Reshaping a nanobody against an Hpt domain protein

The starting design was a nanobody whose loops lay across the helices of an Hpt domain-containing protein from Alphaproteobacteria. All structures and outcomes here are computed predictions, not experimental measurements.

Target sequence: MTSESTWDESIVLDVAHLDGYTGGDTELAREVLKIFIDNAPSYLADLGDADCQSWRSSAHKLKGAARGIGAWRLARAAERAEFLGEPAANDDRRVAILKEMSARLEQLKERIQSF

Starting nanobody: QVQLQESGGGLVAAGGSLRLSCAASGNISSPLIMGWYRQAPGKERELVASILVLGYTYYADSVKGRFTISRDNAKNTVYLAMASLKPEDTAVYYCAADQDLASVGLLSREEGYAYWGQGTQVTVSS

In silico complex, binder last:
């Protein structure tokens, strides 16, 4: 049994964390967020296509990226995907967590539009 | 299987110019960040300049106004145009790149990126 990180899952984007990550540079922050939004869907698609042996590492990639920008709500969902370990392709938990991650990515996209 | 190949180093008089190139090849597509580090004898490696895939650039204070980083995303190649060179710019220059989304906001990171070149010597004589 693994314990979850201490991230506040209700936070879609932690602006203070992002500010620290980008050294207070708002222009950099905007570009970093755009790069994230442009690439996160392919990370999620790669996870959906992963076999059981590559599932954990694929989830870990998205978790790391979301954590980096302070997207705690999405990062938590990616962490839960990672905790599934090596689920079989027909495991209902894969479908459920992918749907949740997609929904949280959409929330993040909406939040970033108001940034 | 990812390789970074630097070129363009050499010996140049103070006040002169050089242009470094670094091409990424192998199993690497459109690196999200590319940059140049340098290491002088007896000193720690330091970041010189970096550039994000969408064009944002970072420069160390010691090179601002003298160096220009640019990239050609179609060729996976990064360039460093070096002007007004000083003896203290003498170092081995290393190309570095990363594809990880977690790294794109860390343009000033001393530890660098996932992939590194072998280095090219730049020597600036008095």
């Amino acid at each position: 049994m693994t314990s979850e990180s201490t991230w506040d899952e209700s936070i879609v984007l932690d602006v203070a964390h992002l500010d620290g990550y980008t050294g207070g540079d708002t222009e950099l922050a905007r570009e970093v967020l755009k790069i994230f939004i442009d690439n996160a869907p392919s990370y999620l698609a790669d996870l959906g296509d992963a076999d059981c042996q590559s599932w954990r590492s694929s989830a870990h990639k998205l978790k790391g990226a979301a954590r980096g920008i302070g997207a705690w709500r999405l990062a938590r969902a990616a962490e839960r995907a990672e905790f599934l370990g090596e689920p079989a392709a027909n495991d209902d938990r894969r479908v459920a967590i992918l749907k949740e991650m997609s929904a949280r990515l959409e929330q993040l996209k909406e939040r970033i539009q108001s940034f | 299987q990812v390789q970074l190949q630097e070129s363009g180093g050499g010996l140049v008089a103070a006040g002169g110019s050089l242009r470094l190139s670094c091409a990424a090849s192998g199993n690497i597509s459109s690196p999200l960040i590319m940059g140049w580090y340098r290491q002088a004898p007896g000193k720690e490696r330091e970041l010189v300049a970096s550039i994000l895939v969408l064009g944002y650039t970072y420069y160390a204070d010691s090179v601002k106004g003298r160096f220009t980083i640019s990239r050609d995303n179609a060729k996976n190649t990064v360039y460093l145009a070096m002007a007004s060179l000083k003896p203290e710019d003498t170092a081995v220059y290393y190309c570095a790149a990363d594809q990880d989304l977690a790294s794109v906001g860390l343009l000033s990171r001393e530890e660098g990126y996932a992939y590194w070149g072998q280095g090219t010597q730049v020597t600036v004589s008095s």

Residues are numbered sequentially along each chain, without an antibody numbering scheme. The nanobody's CDR1 rested on target I35, while CDR2 gathered around target E31 and I35 and reached D25. CDR3 covered a largely hydrophobic stretch of the target that included Y21, L28, V32, F36 and Y43. Each mutant was made from the best design so far and compared with it.

Y56L, in CDR2, scored far below the starting design. The tyrosine had hydrogen-bonded to target D25 and lain against E27, L28 and E31. Leucine lacks both its ring and its hydroxyl, a plausible cause, although the mutant could not be placed reliably on the target.

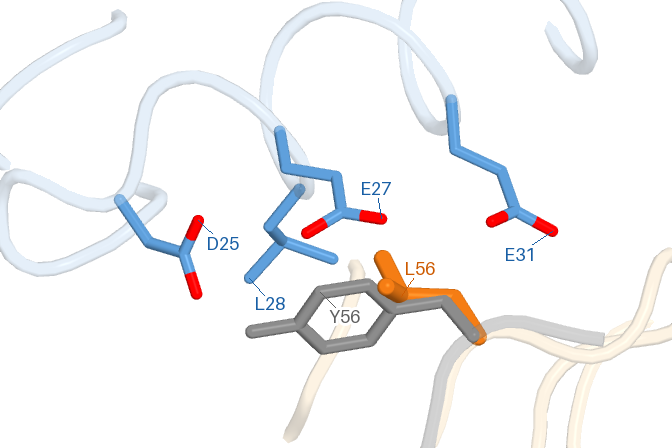
Y56L laid onto the earlier pose, with the old side chain gray, the new one orange and target D25, E27, L28 and E31 blue. The close-ups each come from a single predicted structure, whose polar contacts are dashed; the description keeps to bonds found in a majority of the models.

L101I, in CDR3, scored below the starting design. Isoleucine stayed against target F36, N39, Y43 and A65 but traded I35 for A40. Branching closer to the backbone may have suited this pocket less well, despite new contacts elsewhere.

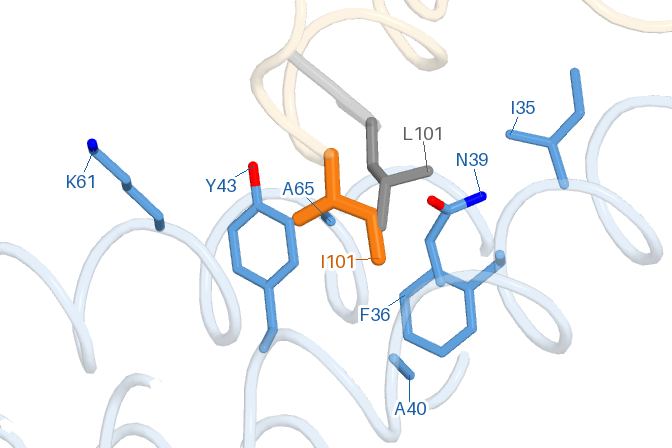
L101I among target I35, F36, N39, A40, Y43 and A65.

L54Y/G105L scored above the starting design, and both mutations were carried forward. In CDR2, Y54 kept leucine's contacts with target E31, K34 and I35 and added a hydrogen bond to D38. In CDR3, L105 reached target V32 and I69, hydrophobic residues that glycine had no side chain to cover. This mutant alone could not separate the two effects.

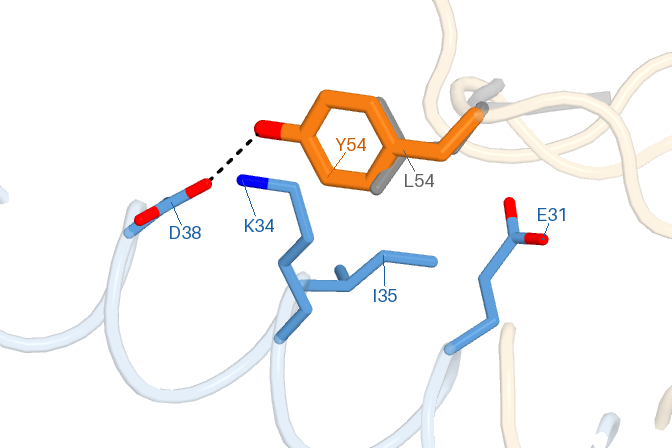
L54Y beside target E31, K34, I35 and D38.

S108R, in CDR3, scored above the best design so far and was kept. Neither serine nor arginine touched the target consistently, and binder L105 lost its backbone hydrogen bond to target Y21. The contacts did not explain the gain.

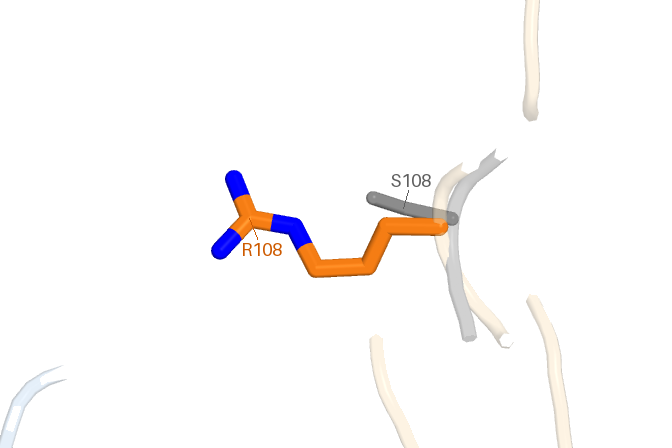
S108R, with no target residue near enough to draw.

L106Y scored about level with the best design so far and was set aside. By this stage, the CDR3 leucine had no stable target contact, and the tyrosine only grazed target Y21.

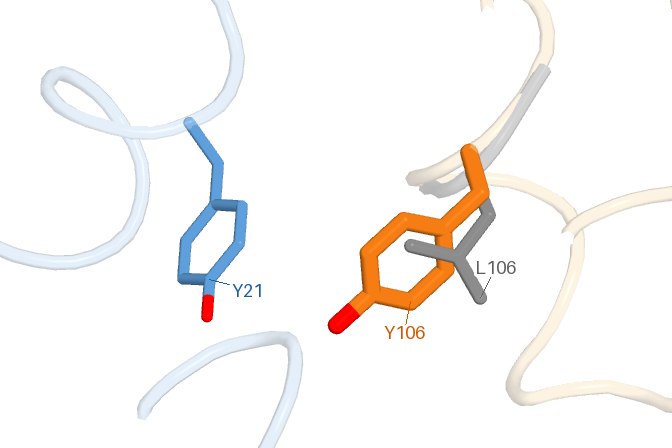
L106Y near target Y21.

G55Y/L107V made little difference to the score and was not kept. Binder Y55 offered only the backbone hydrogen bond to target E31 that glycine already made. The shorter V107 nearly lost touch with target L28, while binder R108 gained a salt bridge to target D25, so small effects may have cancelled.

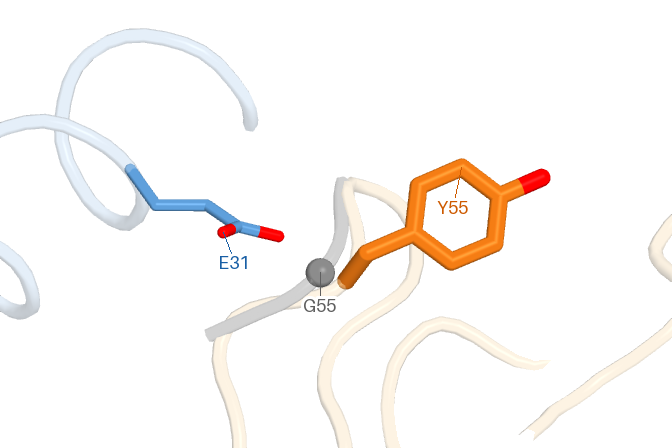
G55Y beside target E31.

Y54R/L105W scored far below the best design so far. R54 formed a salt bridge with target E31 but gave up the hydrogen bond to D38, and the backbone hydrogen bonds linking binder positions 54 through 56 to E31 disappeared. W105 still touched target Y21 and G68 but lost V32 and I69. Either disruption could have contributed.

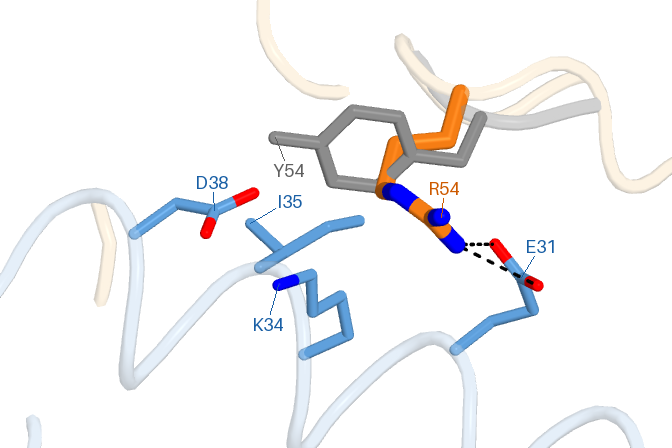
Y54R with target E31, K34, I35 and D38.

L32I/Y56T also scored far below the best design so far. In CDR1, isoleucine preserved the contact with target I35. T56 hydrogen-bonded to target E31 but no longer reached D25 or E27, and binder L105 slipped off target V32. Given the Y56L result, losing the tyrosine seemed the likelier cause, though it was not isolated here.

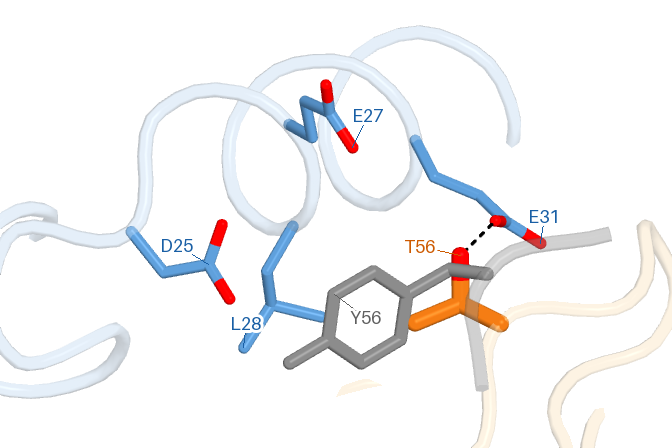
Y56T beside target D25, E27, L28 and E31.

L106Y/L107F scored above the best design so far, and both mutations joined Y54, L105 and R108 in the nanobody. Y106 now settled against target Y21, and F107 took over leucine's place on target L28. Binder D100 gained a hydrogen bond to target Y43, and binder R108 gained one to the backbone of target Y21. Since L106Y alone had changed little, the gain probably required the broad phenylalanine ring, either by itself or together with its new neighbour.

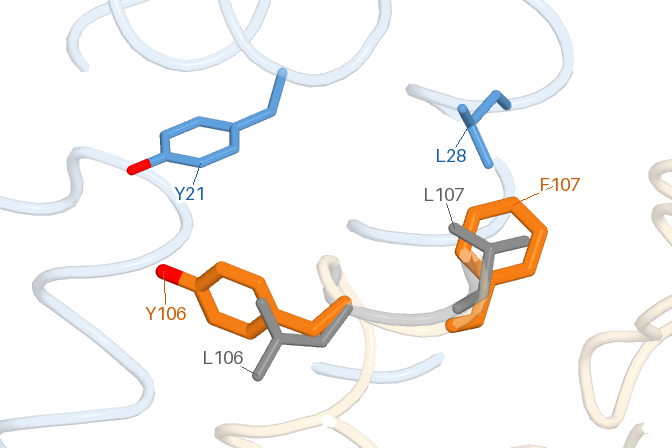
L106Y/L107F with target Y21 and L28.

V104A scored below this new best design. The CDR3 valine had nestled against target V32 and I35, whereas alanine merely brushed Y21, and binder L105 lost target L18. A methyl group was apparently too small to cover this hydrophobic patch.

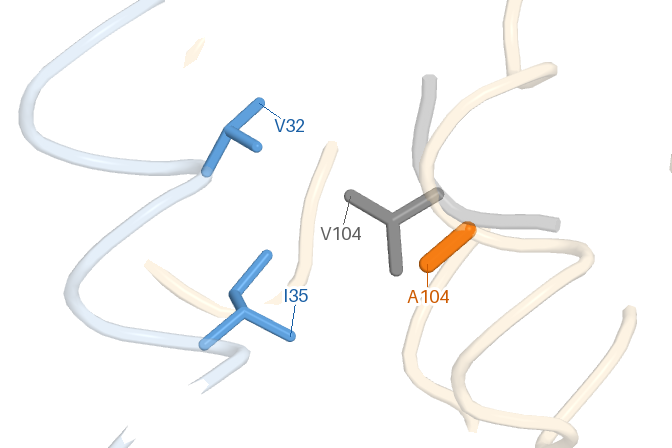
V104A beside target V32 and I35.

Y54L, a return to the starting residue, scored about the same as the best design so far, and the tyrosine stayed. Leucine kept the contacts with target E31, K34 and I35 and lost the hydrogen bond to D38, suggesting that this bond added little.

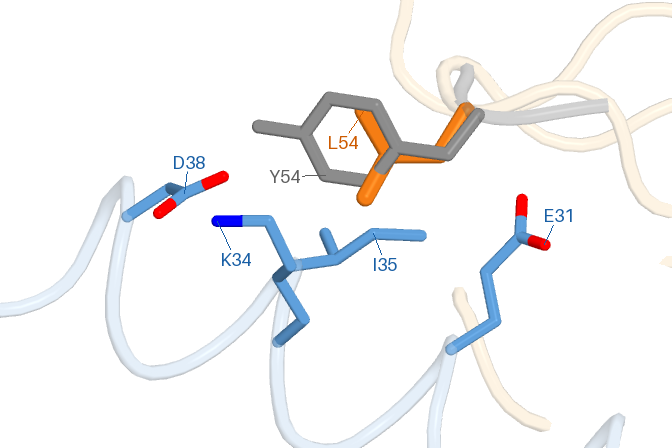
Y54L among target E31, K34, I35 and D38.

Y56K/F107L scored far below the best design so far. K56 replaced the hydrogen bond to target D25 with a salt bridge and lost E27, while L107 still rested on target L28. Binder L101 and L105 also lost some packing. Charge pairing did not appear to make up for removing the two rings.

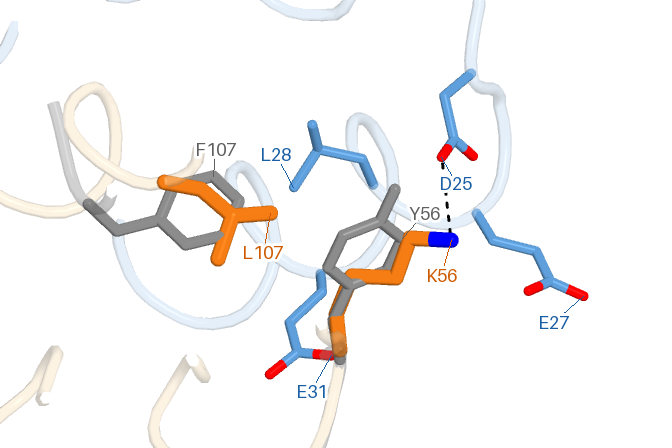
Y56K/F107L with target D25, E27, L28 and E31.

Y54L/L105G scored below the best design so far. L54 again gave up target D38. G105 made a backbone hydrogen bond to target Y21 but lost the leucine's packing against L18, Y21, V32 and I69. Because Y54L alone had been neutral, the drop pointed to L105, which probably also drove the earlier gain from L54Y/G105L.

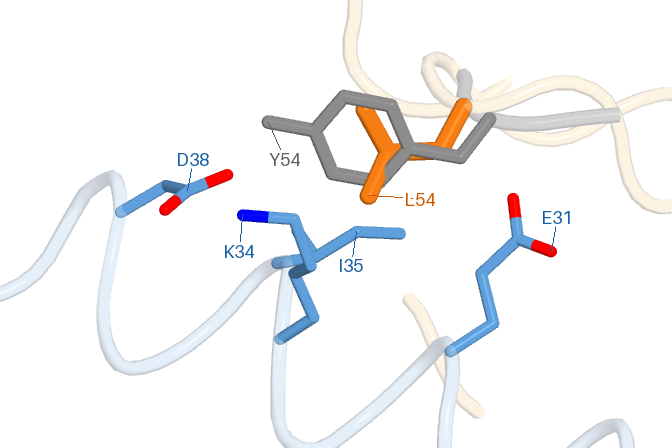
Y54L, from the double mutant, beside target E31, K34, I35 and D38.

L101W/A102E, both in CDR3, scored below the best design so far. Tryptophan reached target V32 and I69 but left N39 and A40. E102 only skimmed target Y43 and K61, much as alanine had skimmed G64 and A65. Binder D100, V104 and L105 all lost contacts, so the large ring may have crowded its neighbours, though the added charge could also have mattered.

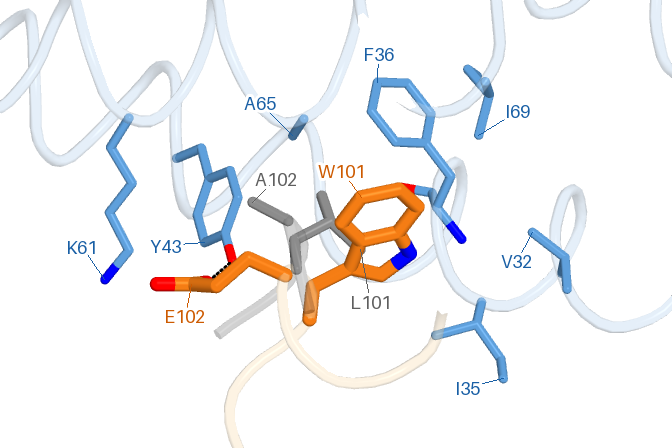
L101W/A102E among target V32, I35, F36, Y43, K61, A65 and I69.

L32V/L52S scored far below the best design so far. Binder V32 remained on target I35. In CDR2, S52 hydrogen-bonded to target E31 but left I35, and binder G55 and Y56 lost their backbone hydrogen bonds to E31. L52 may have helped hold the loop in position, although neither mutation was tried alone.

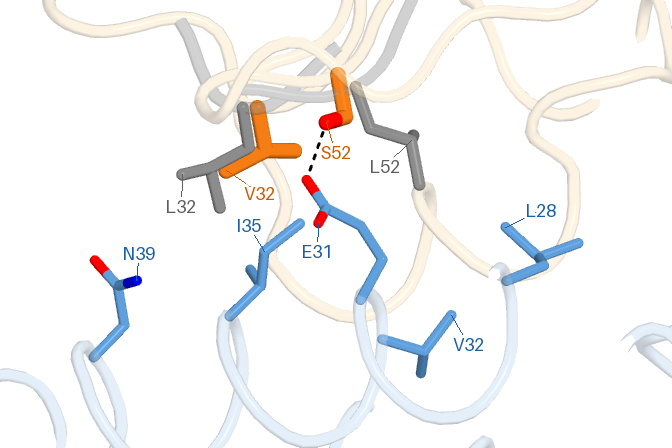
L32V/L52S with target L28, E31, V32, I35 and N39.

Y56S/L105W scored below the best design so far. Serine hydrogen-bonded to target E31 but lost D25, E27 and L28. Tryptophan spread onto target H17 and G68 while leaving V32, and binder Y106 came away from target Y21. Whatever the wider ring contributed, it did not offset the pair's losses.

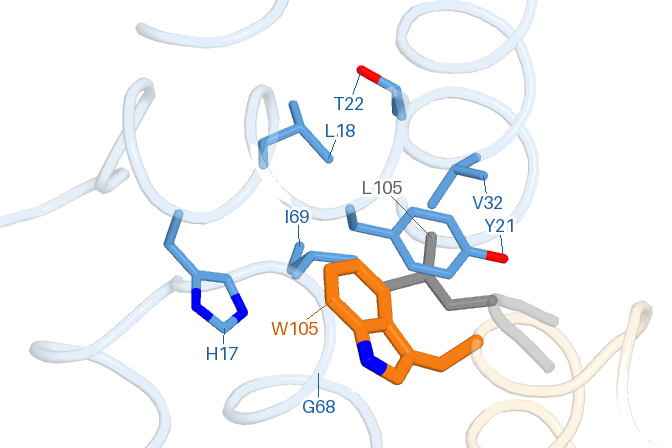
L105W among target H17, L18, Y21, V32, G68 and I69.

The best design overall was L54Y/G105L/L106Y/L107F/S108R. It scored far above the starting design, and its interface was predicted with confidence.

Final nanobody: QVQLQESGGGLVAAGGSLRLSCAASGNISSPLIMGWYRQAPGKERELVASILVYGYTYYADSVKGRFTISRDNAKNTVYLAMASLKPEDTAVYYCAADQDLASVLYFRREEGYAYWGQGTQVTVSS

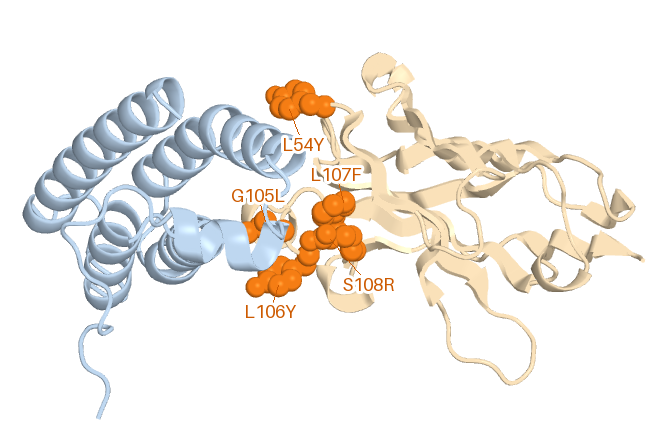
The final complex, with the target pale blue, the nanobody pale orange and side chains that differ from the start as orange spheres.

For this target, the predictions favored a CDR3 that covered the hydrophobic helical face with side chains of the right size. That meant L101 against target F36, Y43 and A65, V104 against target V32 and I35, and L105 reaching target L18, Y21, V32 and I69. They also favored the aromatic pair Y106 and F107 over target Y21 and L28, and arginine at binder position 108 for reasons that remained unclear.

In CDR2, the predictions favored Y56 beside target D25, L52 against target I35, and intact backbone hydrogen bonds to target E31. Either leucine or tyrosine served at binder position 54. They argued against replacing binder Y56, shrinking positions 104 or 105, or changing the branching at 101. Tryptophan at 101 or 105, serine at 52 and positive charges at 54 or 56 also looked best avoided, though each appeared only in double mutants. A new salt bridge or hydrogen bond was no guarantee of better predicted binding, especially when hydrophobic packing was lost along the way.